A glutamate on a beta strand, with aspartates nearby and a loop of leucine and proline just beyond it, marked the binding site on a DUF4097 domain-containing protein from Sulfurisphaera. The binder was an antibody Fv, numbered sequentially along each chain. All structures and changes in binding came from computation, not experiment.

Target: MSIYLNDINGNVMLINTNTSVIKLNSVNGNIKAEDFYFFHGLIKTLNGNIELKNAIGNYLKASTTNGNIFMIVNKYFNLTYYLNTRNGDIEITALPSIRIVTYSGVTHPPPVIHVNTTNGNVDVNTI

Starting Fv: VH: QVQLVQSGAEVKKPGSSVKVSCKASGYNFTRRLSHWVRQAPGQGLEWMGWIRASEDYTQYNEKFKGRVTITADKSTSTAYMELSSLRSEDTAVYYCARLGLNGSYWGQGTTVTVSS VL: DIQMTQSPSSLSASVGDRVTITCKASQNVDKFLAWYQQKPGKAPKSLISSGSNLQSGVPSRFSGSGSGTDFTLTISSLQPEDFATYFCQQFLFPPHTFGQGTKVEIK

Modelled complex:
């Protein structure tokens, strides 16, 4: 049970999925994943935005370079969010029940989500 | 360049309300939080609450117990803070702000004086 | 609520002195800690963001360090224009609380 997508300019959308492995790659496309279950996931674009809503799983890494990363957390699923941007801002409205780490010097065991951008913002919200 | 411009000073009687405006420019107002902070004379800074206009999402400091209402007008990029049932201890300078990891931007402040 | 405790509450120093102000959070605020300078009748001025990021136009004698719960603002060589009140603020989780302030006065 795996979803593998490789694209250059296409937008990618996953809604209501339950897979063990997710691997999504684009260059210029936006990536949206909503209401999704995974054991391991890798989501990457270069110039597109990434939107993650209600992610439930063990390990996810999502990265872009010139796009924003927007998240709506599942407030009933406890995991660690590693957030990084080089030149943007990180804005958090999610309540203190989530664990936020913004530097790589601290490691927590899964379940974890790593998000990285260079020139975009990272927004983390509660529904 | 980020700029926050607030409405002018106000003198109010106890029991009345005040509504302070904050017009934002130089950034995506609707997608960023607008914060309200106040400072009584000779006192520290006190966070009052926020709004993000895109979702009309507000959060308030419980200290104000329903006396504060924060709103926004997306078409004018303006945030508003209304404080009701004013008391003399609400005499303060009220600031709007945009906070961020790469710096914070503050309005010039609005002096509200509550006296009989 | 996250409590922010500054030390000291006030200090007297001479021009040229090295000044150190600390800020302690009651729980982990990661790097979501800002330092402000405030002079009477003026809005707070942003000095340091994200614990150590020096704001544009702020002299290099100002520096910030720390992460997690313990943060320090340092003025390496105090100047006459640096006599002011300094505040820390956490902005990770609401309410976005401020320290009580540190008043730096001329000796």
């Amino acid at each position: 049970m795996s979803i593998y997508l490789n694209d250059i300019n296409g937008n990618v959308m996953l809604i209501n999925t339950n897979t063990s492995v997710i691997k999504l790659n684009s260059v210029n496309g936006n990536i949206k994943a909503e209401d999704f279950y995974f054991f391991h996931g890798l989501i990457k674009t270069l110039n597109g935005n990434i939107e993650l809503k209600n992610a439930i799983g063990n390990y996810l890494k999502a990265s872009t370079t010139n796009g924003n990363i927007f998240m709506i957390v599942n407030k009933y699923f406890n995991l660690t969010y590693y957030l990084n941007t080089r030149n943007g801002d990180i804005e958090i409205t999610a309540l203190p029940s989530i664990r936020i780490v913004t530097y790589s010097g601290v490691t927590h065991p899964p379940p974890v989500i790593h998000v990285n951008t260079t020139n975009g913002n990272v927004d983390v919200n509660t529904i | 360049q980020v700029q926050l411009v607030q409405s002018g000073a106000e003198v109010k009687k106890p029991g009345s309300s005040v509504k302070v405006s904050c017009k934002a420019s130089g950034y995506n107002f609707t997608r960023r939080l607008s914060h309200w902070v106040r400072q009584a004379p000779g006192q520290g800074l006190e966070w009052m609450g926020w709004i993000r206009a895109s979702e009309d999402y507000t959060q308030y400091n419980e200290k104000f117990k329903g006396r504060v209402t924060i709103t926004a007008d997306k078409s004018t990029s303006t945030a508003y803070m209304e404080l009701s049932s004013l008391r003399s201890e609400d005499t303060a300078v009220y600031y709007c702000a945009r906070l961020g990891l790469n710096g914070s931007y503050w309005g010039q402040g609005t002096t509200v004086t509550v006296s009989s | 609520d996250i409590q922010m405790t500054q030390s000291p509450s006030s200090l007297s120093a001479s021009v040229g002195d090295r000044v150190t102000i600390t800020c302690k959070a009651s729980q982990n605020v990661d790097k979501f800690l800002a330092w402000y300078q405030q002079k009477p009748g003026k809005a707070p001025k942003s000095l340091i963001s994200s614990g150590s990021n020096l704001q544009s136009g702020v002299p290099s004698r100002f520096s910030g360090s720390g992460s997690g719960t313990d943060f320090t603002l340092t003025i390496s060589s105090l100047q006459p224009e640096d006599f002011a009140t300094y505040f820390c603020q956490q902005f990770l989780f609401p309410p976005h609380t401020f320290g009580q302030g540190t008043k730096v006065e001329i000796k």

In the starting design, the first incumbent, heavy-chain Arg32 and Arg52 formed salt bridges with target Glu91, while heavy-chain Leu101 and Asn102 hydrogen-bonded to target Asp89 through their backbones. Light-chain Phe32 lay against target Ile90 and Ile92, and light-chain Phe93 against target Leu95 and Pro96.

Heavy-chain L33N/L101N/N102G with light-chain F93Y, when placed in the incumbent, shifted predicted binding very unfavorably. No reliable pose emerged. Both leucines had rested on the strand, around target Ile90, Glu91 and Thr93, but the loss could not be assigned to any one mutation.

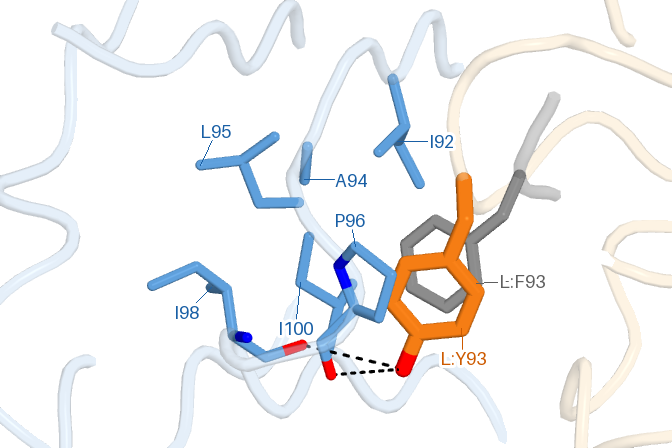
Light-chain F93Y near target Leu95 and Pro96, with the old side chain gray, the new one orange and target residues blue. Only one of the repeated predictions is pictured each time, with dashes for its possible hydrogen bonds; the description keeps to bonds found in a majority of the models.

Computationally, the variant carrying heavy-chain R32Y/L33Y bound far less well than the incumbent. Its placement was uncertain. Tyrosine could not reproduce the arginine's salt bridges to target Glu91 and Asp123, and the neighboring rings may have crowded the strand.

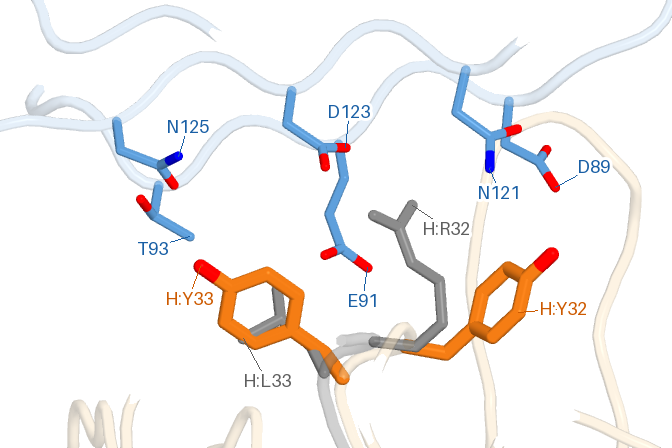
Heavy-chain R32Y/L33Y, laid onto the incumbent's pose, near target Glu91, Thr93 and Asp123.

For heavy-chain R32G/R52W/G100H/N102E, the computed result was much weaker binding. The model found no convincing orientation. Both arginines serving target Glu91 were gone and an acid had been added near target Asp89, suggesting an electrostatic mismatch.

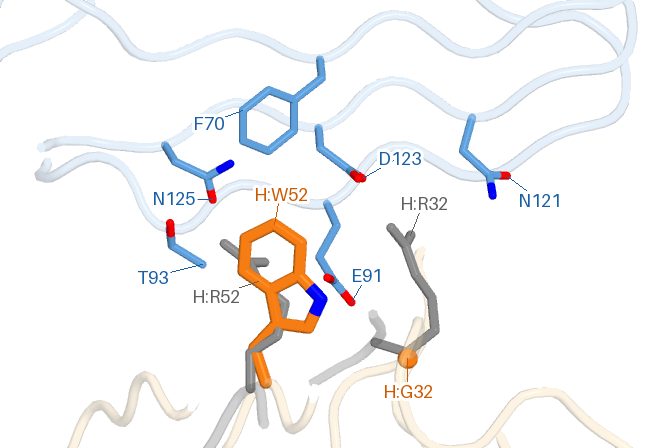
Heavy-chain R52W and R32G, superimposed on the incumbent's pose, near target Glu91, Asp123 and Asn125.

The predicted consequence of light-chain F93G was weakened binding. Phenylalanine had covered target Leu95 and Pro96, whereas glycine only grazed target Ala94 and Pro96. Light-chain Phe32 gained packing, but the heavy-chain Arg52 bridge to target Glu91 disappeared. The nonpolar loop appeared to need a substantial side chain against it.

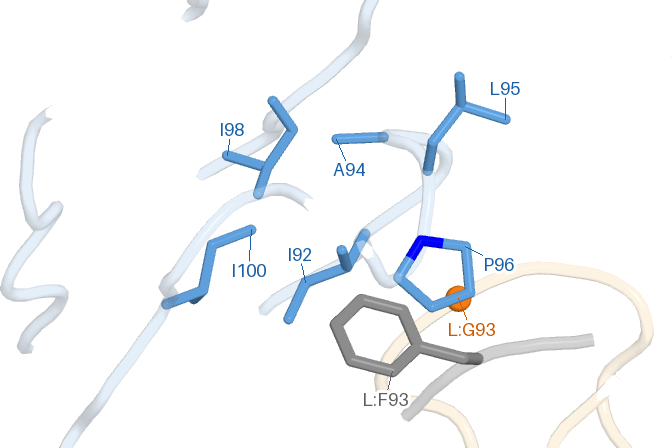
Light-chain F93G beside target Ala94, Leu95 and Pro96.

Heavy-chain L101S shifted predicted binding favorably. Serine kept the backbone hydrogen bond to target Asp89 and traded leucine's packing on target Ile90 for a hydrogen bond to that residue's backbone. An accessible strand backbone offers polar partners even at a hydrophobic residue, which probably explained the gain. This variant became the incumbent.

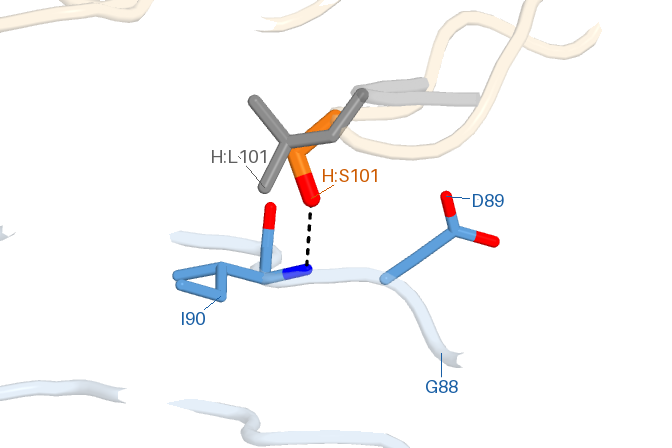
Heavy-chain L101S beside target Gly88, Asp89 and Ile90.

In the calculations, heavy-chain R32D with light-chain N28R bound far less well than the incumbent. No dependable pose was found. Light-chain Asn28 had made no lasting contact, so the likelier cause was the charge reversal facing target Glu91 and Asp123, although it was not tested alone.

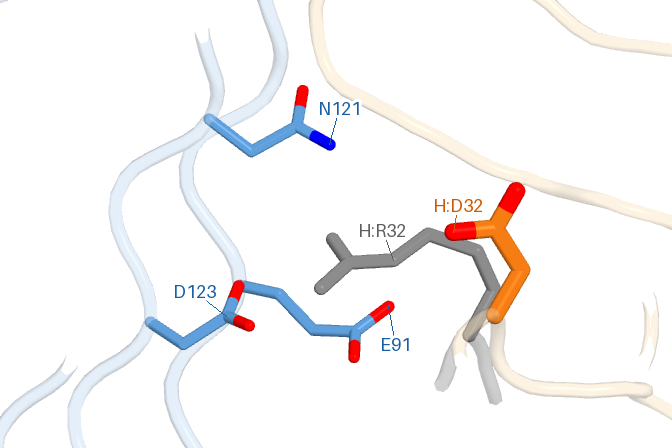
Heavy-chain R32D, laid onto the incumbent's pose, near target Glu91, Asn121 and Asp123.

Weaker binding was computed for light-chain D30E. Glutamate still hydrogen-bonded to target Thr102 and also reached its backbone, but packing moved from target Thr102 and Tyr103 to Val101. These contacts did not clearly explain the decline; the longer side chain may have cost more to immobilize.

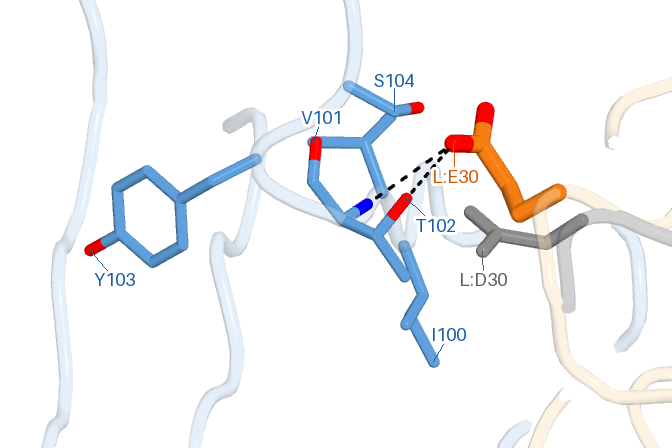
Light-chain D30E beside target Val101, Thr102 and Tyr103.

The expected consequence of heavy-chain E55K/N102K with light-chain F93Y/P94V was strengthened binding. Heavy-chain Lys55 formed a salt bridge with target Glu51, where glutamate had offered a like charge. Heavy-chain Lys102 lay along target Asn87, Gly88 and Asp89, keeping the backbone bond to Asp89. Light-chain Tyr93 covered target Ala94 through Pro96 and hydrogen-bonded to the backbone of target Ile98. Light-chain Val94, which unlike proline has a backbone NH, made a main-chain hydrogen bond with target Ala94 and packed against Thr93. Meanwhile heavy-chain Arg32 exchanged target Asp123 for Asp89. The individual contributions were unresolved, and all four mutations entered the incumbent.

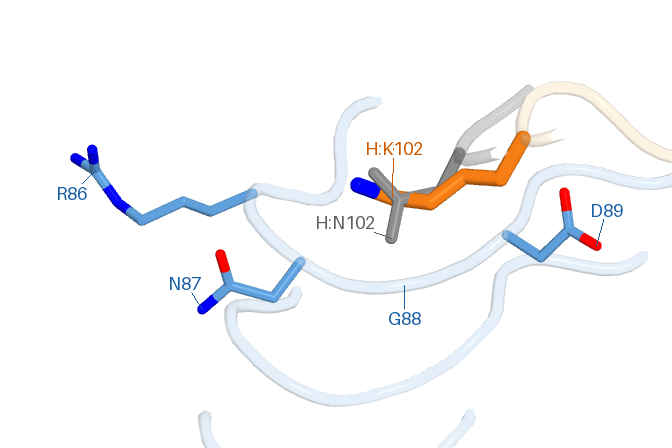
Heavy-chain N102K beside target Asn87, Gly88 and Asp89.

Introducing heavy-chain Y57H/G100H with light-chain D30S/Y93K shifted predicted binding sharply for the worse. The complex could not be modelled with confidence. Heavy-chain Tyr57 had packed against target Phe70, Ile72 and Ile127, and light-chain Asp30 had held target Thr102. Lysine may also have suited the nonpolar loop poorly, and histidine may have crowded the strand.

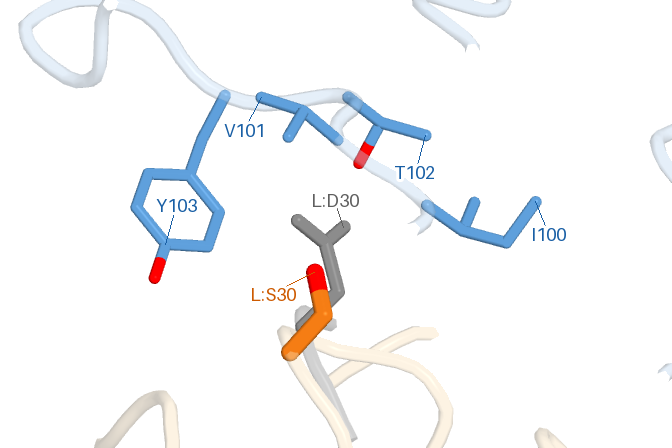
Light-chain D30S, superimposed on the incumbent's pose, near target Val101, Thr102 and Tyr103.

Computationally, the variant carrying heavy-chain Y57V/L99I bound better than the incumbent. Valine kept only target Ile127 among tyrosine's partners, and isoleucine, like leucine, scarcely reached target Glu91. The gains lay nearby: heavy-chain Trp50 hydrogen-bonded to target Thr93, heavy-chain Gln59 met target Ile127, and heavy-chain Leu33 recovered an earlier backbone bond to target Glu91. The pair perhaps let the heavy chain settle more closely, and both were carried forward.

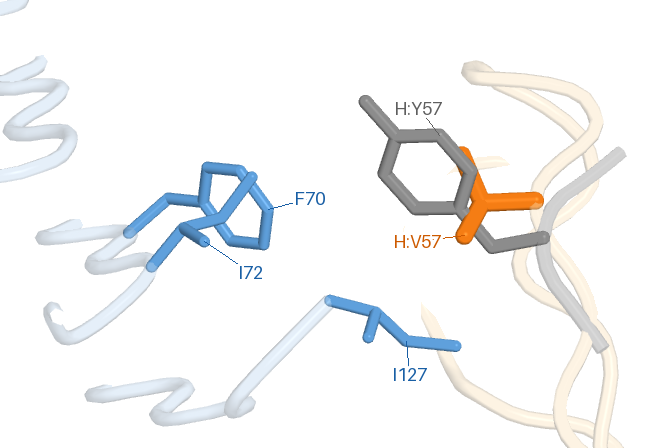
Heavy-chain Y57V near target Phe70, Ile72 and Ile127.

For heavy-chain S101L/K102N with light-chain Y93F/V94P, the calculation gave much weaker binding. These reversions to the starting residues preserved packing on target Ile90 and the nonpolar loop, but removed hydrogen bonds to the backbones of target Ile90, Ala94 and Ile98. Packing alone apparently could not replace those polar contacts.

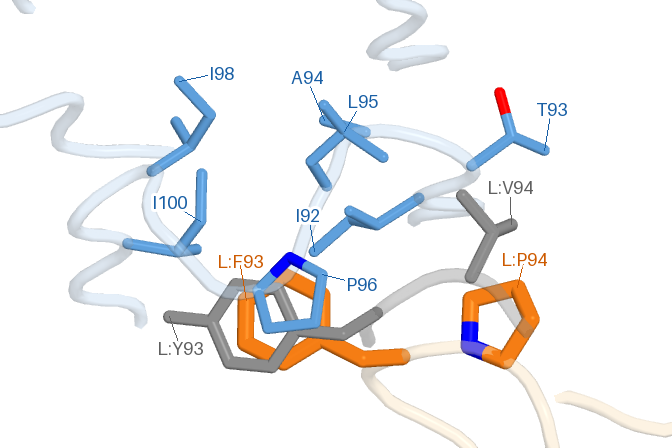
Light-chain Y93F/V94P beside target Thr93, Ala94, Pro96 and Ile98.

The predicted consequence of heavy-chain L33V/G100E with light-chain D30Y/F32Y was greatly weakened binding. No trustworthy arrangement resulted. The glutamate would have sat near target Asp89 and Glu91, inviting repulsion. The tyrosines replaced a hydrogen-bonding partner of target Thr102 and added a hydroxyl near target Ile90 and Ile92. Any of the mutations could have contributed.

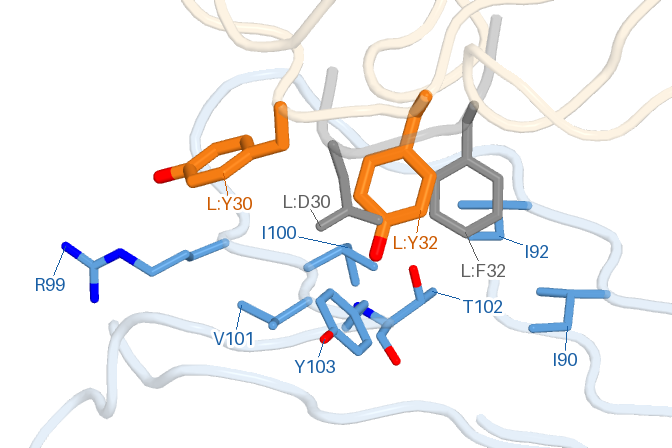
Light-chain F32Y and D30Y, laid onto the incumbent's pose, near target Ile90, Ile92 and Thr102.

Heavy-chain R52F, placed in the incumbent, shifted predicted binding unfavorably. The ring retained contact with target Phe70 but lost arginine's salt bridge to target Asp123 and hydrogen bond to target Asn125. Arginine presumably fitted this mixed surface because it could both pack and donate hydrogen bonds.

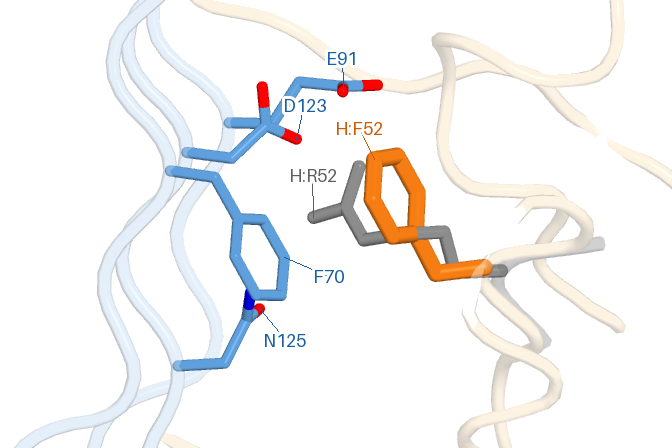
Heavy-chain R52F near target Phe70, Asp123 and Asn125.

As modelled, the variant carrying light-chain F91I bound comparably to the incumbent. Phenylalanine had only brushed target Ile90 and Ile92, and isoleucine brushed Ile92, so little seemed to be at stake. The mutation was not retained.

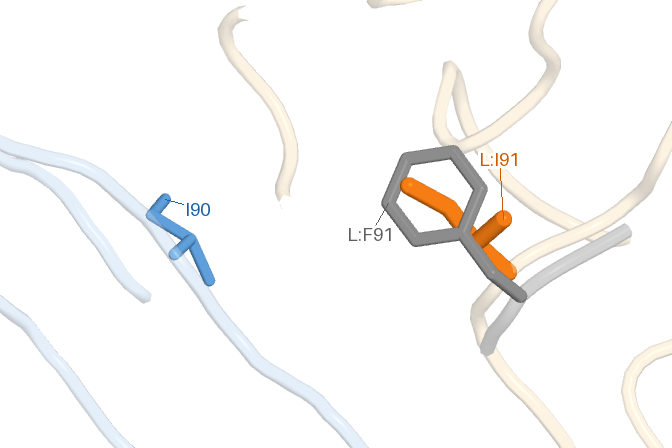
Light-chain F91I near target Ile90.

Much weaker binding was computed for heavy-chain S101N/K102G. Asparagine preserved most of serine's contacts but lacked its side-chain hydrogen bond to target Asp89. Glycine kept its backbone bond while giving up packing along target Asn87 through Asp89, and may have loosened the loop. Heavy-chain Trp50 and light-chain His96 also lost hydrogen bonds, suggesting a wider disturbance.

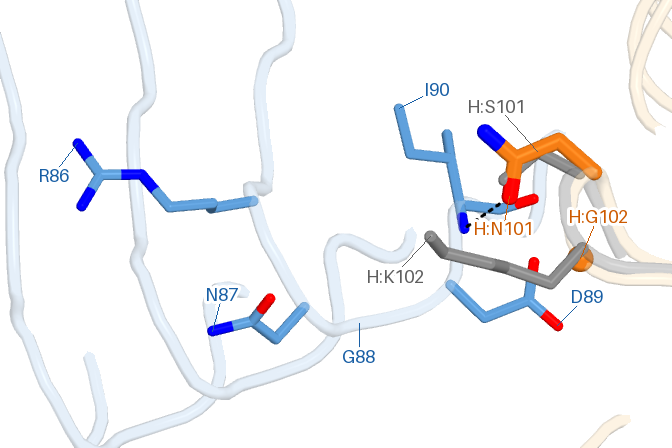
Heavy-chain S101N/K102G beside target Asn87, Gly88, Asp89 and Ile90.

The best design therefore carried heavy-chain E55K/Y57V/L99I/L101S/N102K and light-chain F93Y/P94V. Its interface was confidently modelled, and it was predicted to bind far better than the start.

Final Fv: VH: QVQLVQSGAEVKKPGSSVKVSCKASGYNFTRRLSHWVRQAPGQGLEWMGWIRASKDVTQYNEKFKGRVTITADKSTSTAYMELSSLRSEDTAVYYCARIGSKGSYWGQGTTVTVSS VL: DIQMTQSPSSLSASVGDRVTITCKASQNVDKFLAWYQQKPGKAPKSLISSGSNLQSGVPSRFSGSGSGTDFTLTISSLQPEDFATYFCQQFLYVPHTFGQGTKVEIK

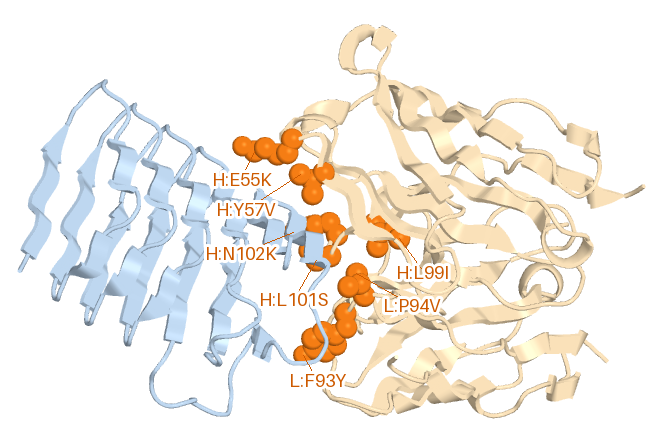
The final complex, with the target pale blue, the binder pale orange and side chains that differ from the start as orange spheres.

Overall, the predictions favored a binder that met this target's acids with positive charge and its accessible backbone with hydrogen bonds. In the heavy chain, that meant Arg32 at target Asp89 and Glu91, Arg52 at target Asp123, and small, polar Ser101 at target Ile90. In the light chain, it meant an aromatic residue at 93 over target Leu95 and Pro96, Phe32 on target Ile90 and Ile92, and the shorter acid, Asp30, at target Thr102. Heavy-chain Lys55, Val57 and Lys102 and light-chain Val94 were favored only as parts of combinations. The predictions disfavored trading heavy-chain Arg52 for phenylalanine, lengthening light-chain Asp30 or stripping the ring from light-chain 93. With less certainty about the cause, they also disfavored combinations that removed heavy-chain Arg32, enlarged heavy-chain Gly100 or brought new acids toward the acidic strand.